# Reshaping a minibinder against a Streptomyces serine protease

The target is a serine protease from an unclassified Streptomyces: MLGMAGAASASEATDADRTAQVVESATGTGAVARAPGKGVSVPPSAAGAVKARTADGGSVSIGLPQTKNVPGAKAGRGTTVYPGAAPSTDLAVQATPEGGVRALAVLKDKTAPREQRYAIGLPDGTRLVKAGTGAVAAVGRDGKVLGAFAAPWAKGADGRELPTDYRIEGNVLVQSVQTTGSTAFPVVADPWYDPPRGKAGTPSSASPARARTGRSTELRAEPWPALRPSAPEP

The starting design is an 80-residue minibinder: RTDAEIQQALILSISSPESVRKLLTKIANIPDNPYADEIREYLKAGGKDSQALQKGERFLLDVAFEPALLKGIEEILKAQ

Modelled complex:
């Protein structure tokens, strides 16, 4: 039974496994959710979009920078890989323990595109606003921050950070990554989107006392255990 | 000032990993902050690379959506 099932997909599974290993090494072992955040949707193929929640109960969509509609393959600890979905580039998506997502580009060599374009779907009246660190907030019509893309990063295979920045073109988030002749490929780069979490646990007026007191022993099981990014994960 | 204005002021005031850490140090001391322990663990771990910056920015987003913290956040921002 086992030998028959594996033969048809062996080379594709191997490619996706290698890419997931590269990505998970770059993002860290605690970056991939054991249980995906609520409202996170990973597209079955590269032409689809990643979906995540916004604070107002709506959603954001993140279009991948694909030129080829490659089927997604799950690999590693839960990374979805779209091998070869762009020139010299694999694409990947991770749901994070914090209820957000990473949309990742793995630039395999110097011929990969230096800019990655992510088409962002936003609730009506919502716009992207860049902060001084390069983080990009999604700001609704009433001025509320509905979610944010963390400051961009890019890392070579030697663990060295590469210069990178966001540019906003309407609702397209453009990430540039600067490489040189000494860059250690593959390079991993990502937008990391988070919705705000904003609540200490539950609706306060309806909470059973036990659920609130269980907080001392089950804080890590609450929707916000990932809000301790430094203690268990470094 | 509205809650939305305080939120924007906090999120858009960041300019560096150091400014994020400086803000979080003060925010962790707001009384009854449900993120205080997690923020202190993050600060203790240190780090100035881009991934450490990203983690700090997540905390700023989270505290901006805690209504009970917004008055303390506004006071911190005014003192700067």
């Amino acid at each position: 039974m086992l030998g028959m099932a594996g033969a048809a997909s062996a080379s594709e599974a191997t490619d996706a496994d290698r890419t997931a290993q590269v990505v998970e090494s770059a993002t860290g072992t605690g970056a991939v959710a054991r249980a995906p955040g609520k409202g996170v949707s990973v597209p079955p193929s590269a032409a689809g979009a990643v979906k995540a929640r916004t604070a107002d109960g709506g959603s954001v969509s993140i279009g991948l920078p694909q030129t080829k509609n490659v089927p997604g393959a799950k690999a590693g600890r839960g990374t979805t890989v779209y091998p070869g979905a762009a020139p010299s580039t694999d694409l990947a998506v991770q749901a994070t323990p914090e209820g957000g997502v990473r949309a990742l580009a793995v630039l395999k060599d110097k011929t990969a595109p230096r800019e990655q374009r992510y088409a962002i779907g936003l609730p009506d009246g919502t716009r992207l606003v860049k902060a001084g660190t390069g983080a990009v907030a999604a700001v609704g019509r009433d001025g509320k921050v509905l979610g944010a893309f963390a400051a961009p990063w890019a890392k070579g295979a030697d663990g060295r950070e590469l210069p990178t920045d966001y540019r906003i073109e309407g609702n397209v988030l453009v990430q540039s990554v600067q490489t040189t002749g000494s860059t250690a490929f593959p390079v991993v780069a990502d937008p990391w989107y988070d919705p705000p979490r904003g609540k200490a646990g539950t609706p306060s007026s309806a909470s059973p006392a036990r659920a609130r007191t269980g907080r001392s022993t089950e804080l890590r099981a609450e929707p916000w255990p990932a809000l301790r990014p430094s203690a268990p994960e470094p | 000032r509205t809650d939305a204005e305080i939120q924007q002021a906090l999120i858009l005031s960041i300019s560096s990993p150091e400014s994020v850490r400086k803000l979080l140090t003060k925010i962790a001391n707001i009384p009854d902050n449900p993120y205080a322990d997690e923020i202190r663990e993050y600060l203790k771990a240190g780090g100035k690379d881009s991934q450490a910056l990203q983690k700090g920015e997540r905390f700023l987003l989270d505290v901006a959506f805690e209504p009970a913290l917004l008055k303390g956040i506004e006071e911190i921002l005014k003192a700067q």

The site is mostly strands and loops. The binder's first helix and the loop after it lie against target Val129 to Thr133, Gly143 and Lys144. Its fourth helix runs from target Ala151 and Trp153 past Trp192 to Pro196 and Arg197. All structures and binding effects here are computed, so experiments might show otherwise.

## Round 1: S16A

Binder Ser16, in a loop, only grazes target Thr133. S16A is predicted to be highly detrimental to binding. The variant cannot be placed reliably, and so faint a contact does not explain the loss.

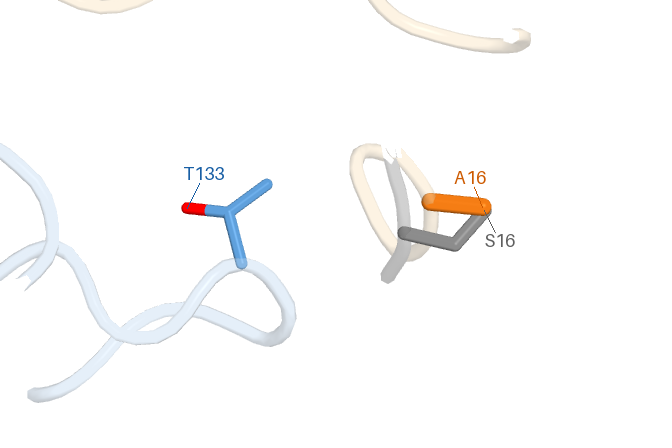
S16A beside target Thr133, with the old side chain gray, the new one orange and the target blue. Here and below, any dashes link polar atoms that lie close in one sampled model; only those that persist from model to model count as bonds in the text.

## Round 2: Q7W and S50Y

Binder Gln7, in helix 1, brushes target Lys144 and Val145, while loop residue Ser50 touches target Trp153 and hydrogen-bonds to Glu161. With Q7W and S50Y, predicted affinity falls. Trp7 finds a patch of target alanines and Tyr50 reaches target Pro152, but the side-chain bond to Glu161 goes and the binder moves. Either ring could be responsible.

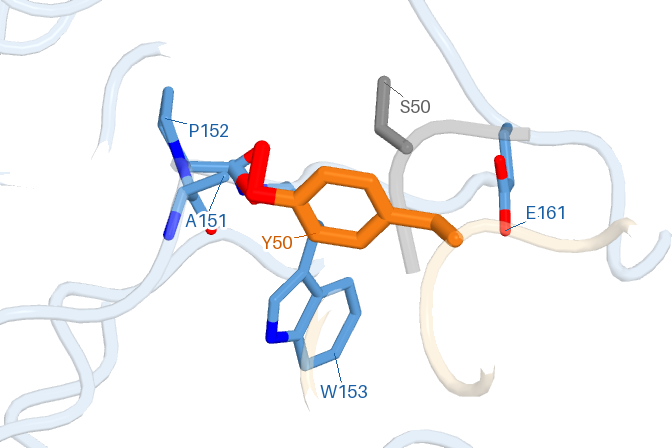
S50Y with target Ala151, Pro152, Trp153 and Glu161.

## Round 3: Y42H and L61W

Binder Tyr42, in helix 3, has no lasting target contact; Leu61, in helix 4, rests against target Asp194 and Pro196. Under Y42H and L61W, the interaction is expected to be disfavoured. No dependable complex emerges, so crowding by tryptophan is only a guess.

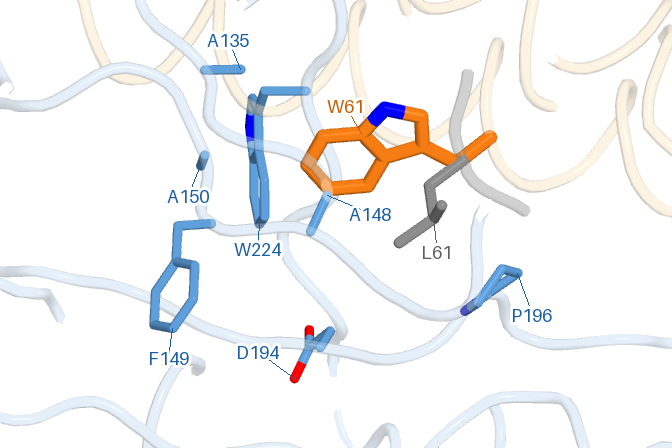
L61W among target residues including Ala148, Asp194 and Pro196.

## Round 4: E57N and E66Q

In helix 4, binder Glu57 hydrogen-bonds to target Thr133 and the Ala151 backbone. Glu66, in the following loop, meets target Gly198 and Lys199. The double variant's computed affinity sinks far below the current lead's. Its placement is uncertain; asparagine may be too short to span Glu57's partners, but E66Q could also contribute.

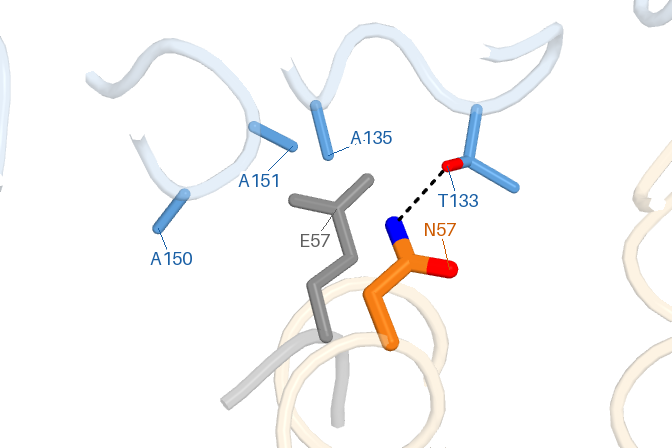
E57N with target Thr133, Ala135, Ala150 and Ala151.

## Round 5: L12W and I14T

Binder Leu12, in helix 1, covers target Val129 and Ala131. Loop residue Ile14 touches target Ala131 and Thr133 and pairs backbones with Gly132. Against the current lead, L12W with I14T is predicted to give a poorer binder. Trp12 extends to target Val139 and Leu227, but the binder shifts and Thr14 loses the backbone pairing, which may outweigh the added surface.

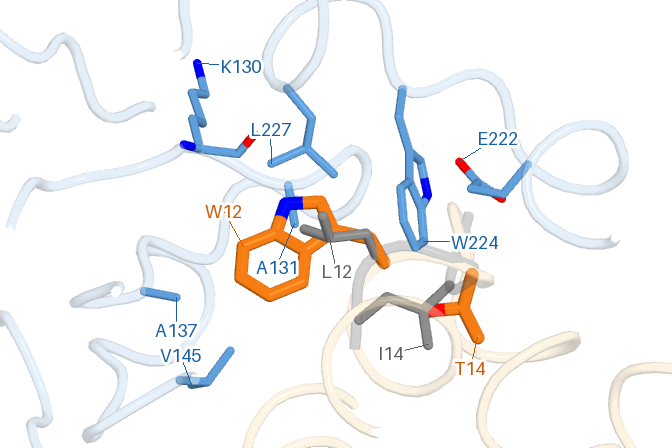
L12W and I14T near target Lys130, Ala131 and Leu227, with the old binder laid onto the new pose.

## Round 6: L61Y

Binder Leu61, against target Asp194 and Pro196, now changes alone. Where L61Y is made, modelled affinity slips. Tyrosine spreads across more of the target and hydrogen-bonds to its Asp194 backbone, yet binder Ile14 leaves target Ala131. The ring seems to fit only by displacing the binder.

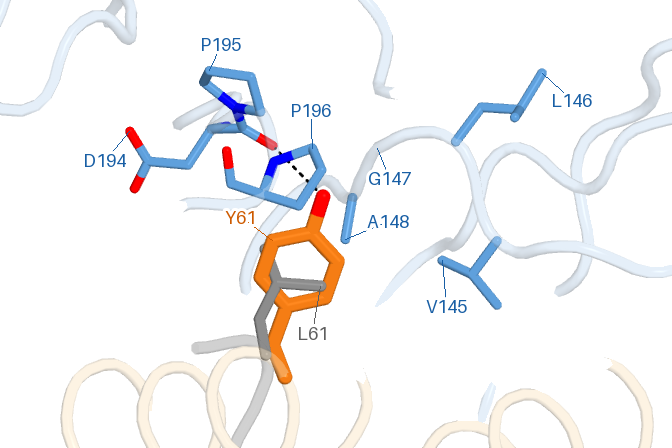
L61Y with target Val145 to Ala148 and Asp194 to Pro196.

## Round 7: E57I

Binder Glu57 links target Thr133 to the Ala151 backbone. E57I is predicted to be detrimental to binding. Isoleucine nestles against target Ala135 and Ala151 as the binder moves, but nonpolar contact apparently cannot replace the lost hydrogen bonds.

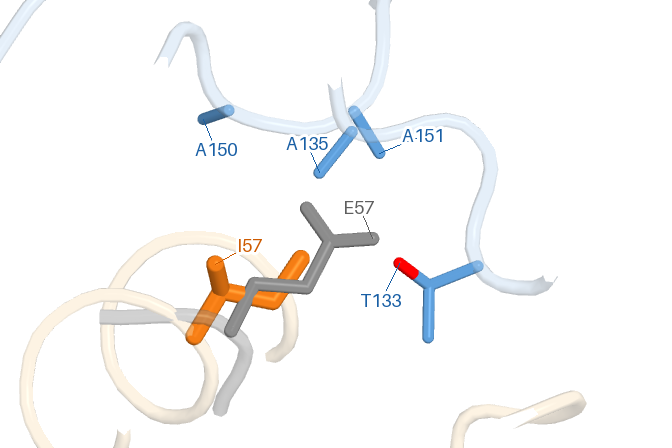
E57I with target Thr133, Ala135, Ala150 and Ala151.

## Round 8: F65E

Binder Phe65, at the end of helix 4, lies against target Ala55, Val145 and Pro196. With F65E, predicted affinity rises sharply. Glutamate keeps the Pro196 contact and forms a salt bridge with target Lys144, suggesting that this basic edge suits an acid better than a ring. F65E is carried forward in the current lead.

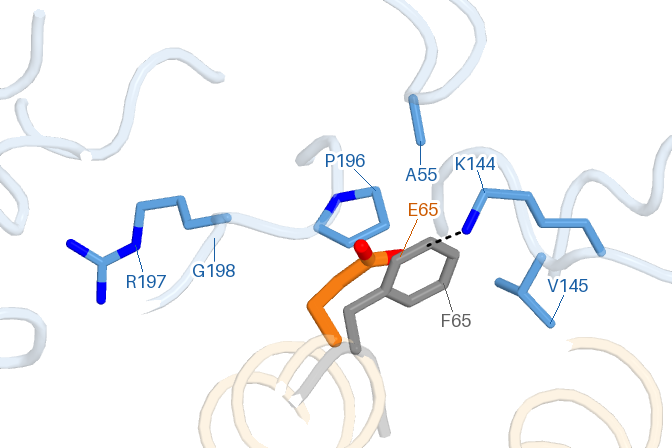
F65E among target residues including Lys144, Val145 and Pro196.

## Round 9: E57F

Binder Glu57 still bonds to target Thr133 and Ala151. Under E57F, the interaction is expected to be strongly disfavoured. There is no trustworthy structure, but a phenyl ring cannot make those bonds and probably adds awkward bulk.

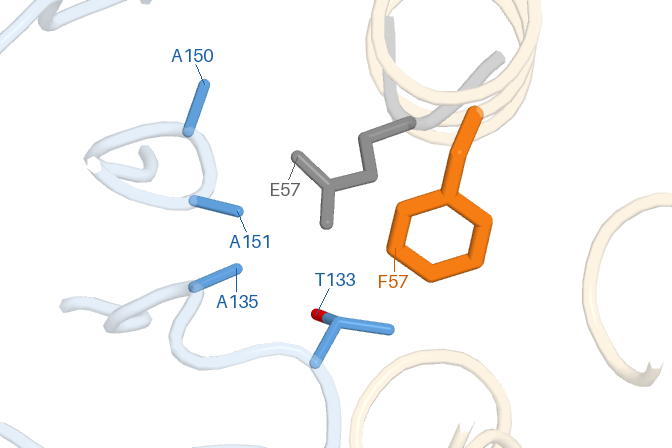
E57F laid onto the earlier design's pose, with target Thr133, Ala135, Ala150 and Ala151.

## Round 10: S15R

Binder loop residue Ser15 skims target Gly132 and Thr133. The S15R variant's computed affinity drops far below the current lead's. Arginine gains no firm partner, and the binder resettles with its Ile14 off target Ala131. The loop may tolerate bulk or charge poorly, though the contacts hardly explain so large a drop.

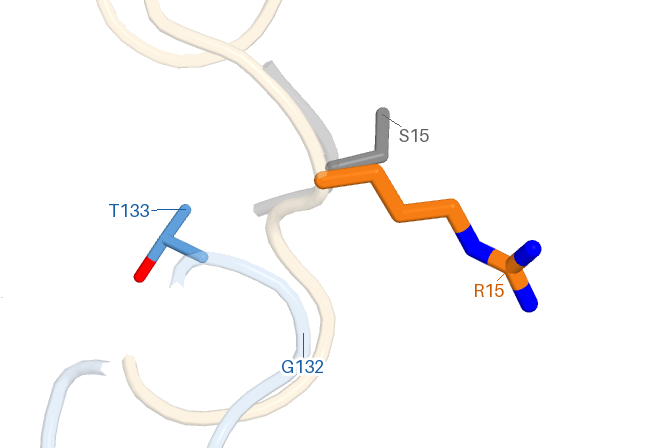
S15R near target Gly132 and Thr133, with the old binder laid onto the new pose.

## Round 11: K55Q

Binder Lys55, in helix 4, has no consistent partner on the target. K55Q is predicted to leave a much poorer binder than the current lead. Glutamine just reaches target Trp192 and the binder repositions, but the contacts offer no clear cause.

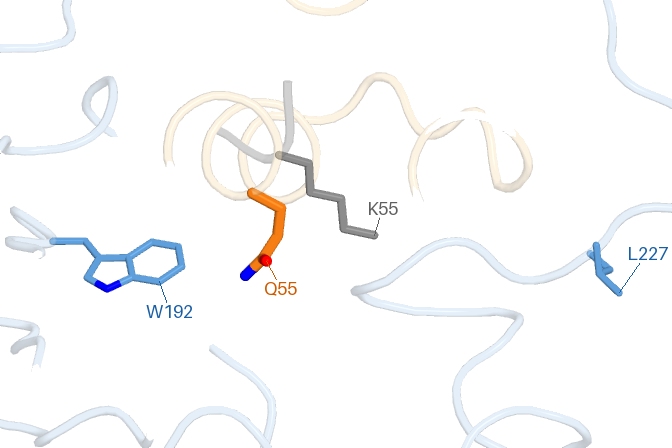
K55Q with target Trp192 and Leu227.

## Round 12: S50H

Binder Ser50 sits against target Trp153, its hydroxyl bonded to target Glu161. Where S50H is made, predicted affinity slips. Histidine bonds to the target backbone at Ala151 and Pro152 but, like tyrosine, gives up the side-chain bond to Glu161. A small hydroxyl seems the better fit.

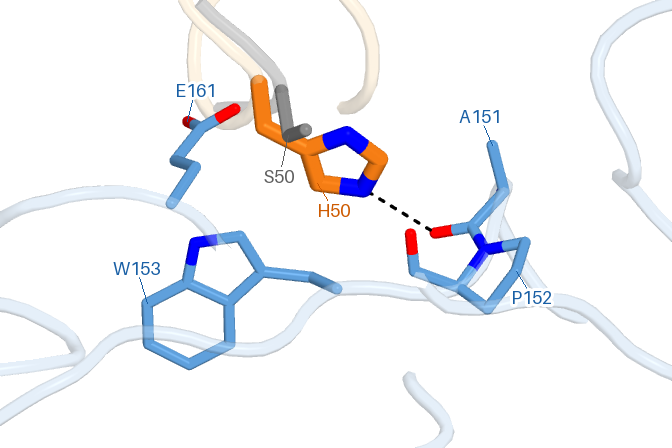
S50H with target Ala151, Pro152, Trp153 and Glu161.

## Round 13: P34L

Binder Pro34, in the loop before helix 3, makes no sustained target contact. P34L is predicted to be very harmful to binding. No reliable arrangement is found; perhaps proline's rigidity helps hold the binder's shape.

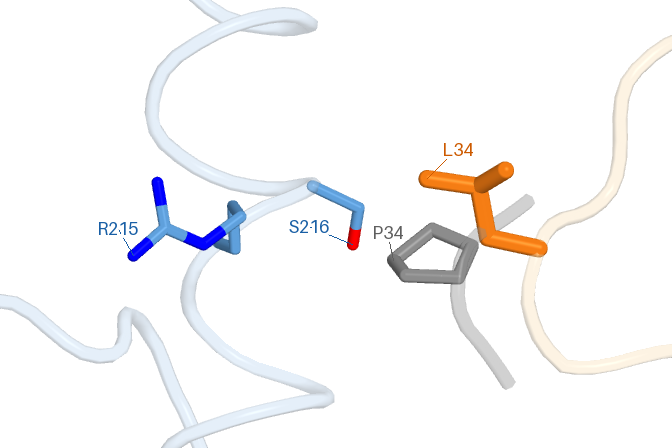
P34L with target Arg215 and Ser216.

## Round 14: I14P and F59L

Binder Ile14 touches target Ala131 and Thr133 and pairs backbones with Gly132; Phe59, in helix 4, has no regular target partner. With I14P and F59L, modelled affinity rises greatly. The binder reseats so that Pro14 pairs backbones with target Gly132 and Thr133, and binder Leu12 with Gly132. Leu59 merely grazes target Arg197. Proline may preorganize the loop, but neither substitution is tested alone. Both enter the current lead.

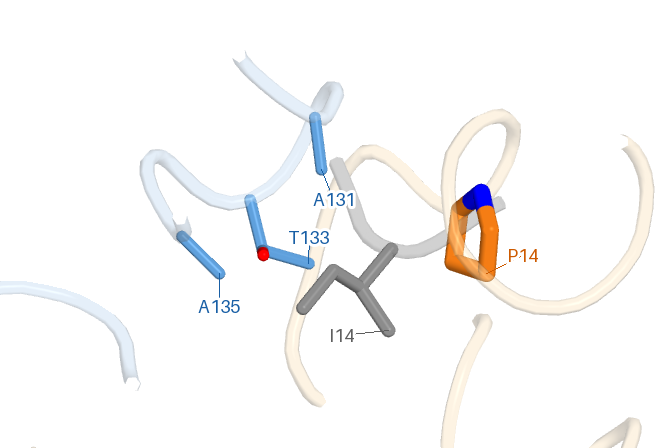
I14P with target Ala131, Thr133 and Ala135.

## Round 15: E57Q and R58K

Binder Glu57 bonds to target Thr133 and Ala151. Its neighbour Arg58 touches target Glu98 and forms a salt bridge with Asp194, close to the like-charged Arg197. Under E57Q and R58K, the interaction is expected to be about unchanged. Glutamine keeps the hydrogen bonds and lysine the salt bridge, which probably explains this, though opposing effects could cancel. Neither is kept from this round.

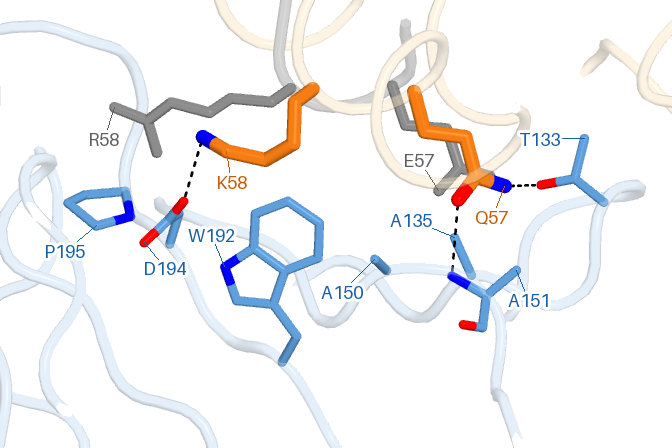
E57Q and R58K near target Thr133, Ala151, Trp192 and Asp194.

## Round 16: Q54F and L59W

Binder Gln54, in helix 4, tucks against target Ala150, Trp153 and Trp192 and bonds to the Ala151 backbone; Leu59 brushes target Arg197. This variant's predicted affinity sinks far below the current lead's. Phe54 disengages, Trp59 gains nothing, and binder Ser50 pulls away from target Trp153. Losing the glutamine is the likelier cause, though it is not isolated.

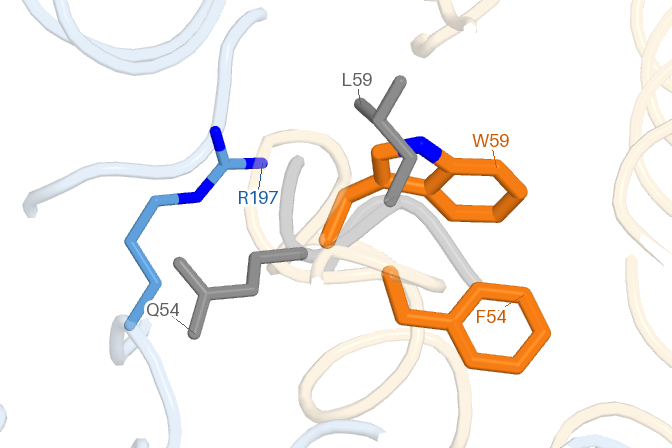
Q54F and L59W with target Arg197, the old binder laid onto the new pose.

## Round 17: E41R and L61Y

Binder Glu41, in helix 3, holds no stable target contact, while Leu61 now rests on target Ala148 and Pro196. E41R with L61Y is predicted to give a far poorer binder. Arg41 finds no partner, and Tyr61 lies along target Asp194 to Pro196 as the binder shifts again. Tyrosine's bulk probably contributes, but arginine's share is unknown.

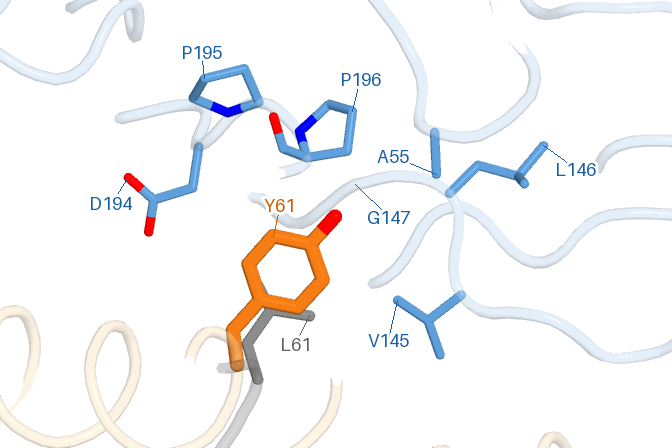
L61Y near target Val145 and Asp194 to Pro196.

## Round 18: E41W and R58K

Binder Glu41 lacks a firm target partner, and Arg58 pairs with target Asp194 near Glu98 and Arg197. Where E41W and R58K are made, computed affinity climbs. Trp41 only skims target Arg212. Lys58 keeps the salt bridge, adds target Trp192 and no longer crowds Arg197, while binder Gln7 gains a bond to the target's Val145 backbone. Less repulsion may help, but R58K brought no predicted gain alongside E57Q, so the credit stays with the pair. Both are kept.

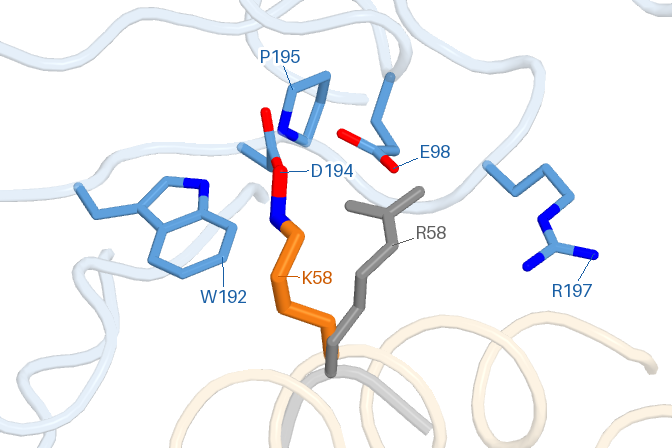
R58K with target Glu98, Trp192, Asp194, Pro195 and Arg197.

## The resulting design

The best design carries I14P, E41W, R58K, F59L and F65E: RTDAEIQQALILSPSSPESVRKLLTKIANIPDNPYADEIRWYLKAGGKDSQALQKGEKLLLDVAEEPALLKGIEEILKAQ

Its interface is confidently modelled, and it is predicted to bind far better than the start.

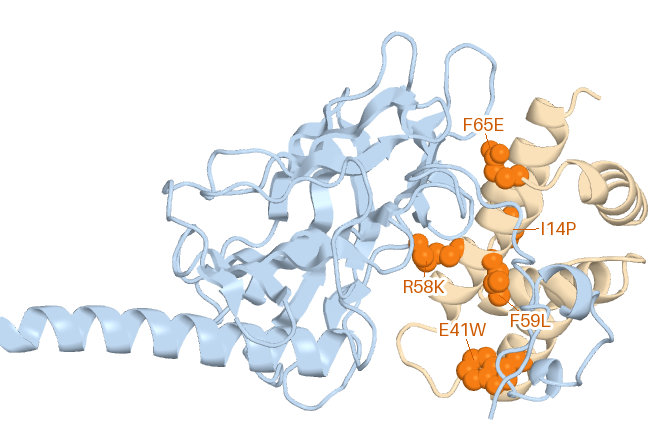
The whole final complex, with the target pale blue, the binder pale orange and side chains that differ from the start as orange spheres.

## What this target wants

The predictions favour a largely polar helix 4. Binder Gln54 and Glu57 both bond to the target's Ala151 backbone, and position 57 seems to need the reach and polarity of glutamate or glutamine. A positive residue at 58 meets target Asp194, and leucine at 61 covers target Pro196. Binder Asp62 pairs with target Arg197. Glutamate at 65, the only gain traced to a single substitution, pairs first with target Lys144 and finally with Lys199.

Elsewhere on the binder, they favour backbone pairing from Leu12 and Pro14 to the target's Gly132 and Thr133 loop, serines at 15, 16 and 50, and keeping Pro34 and Lys55. Pro14 is supported only together with Leu59, and Trp41 together with Lys58.

They argue against aromatic rings at binder positions 50 and 61, probably also 54, and against nonpolar side chains at 57. Larger residues often touch more of this target while predicted binding worsens, and a position with little target contact is not necessarily free to change.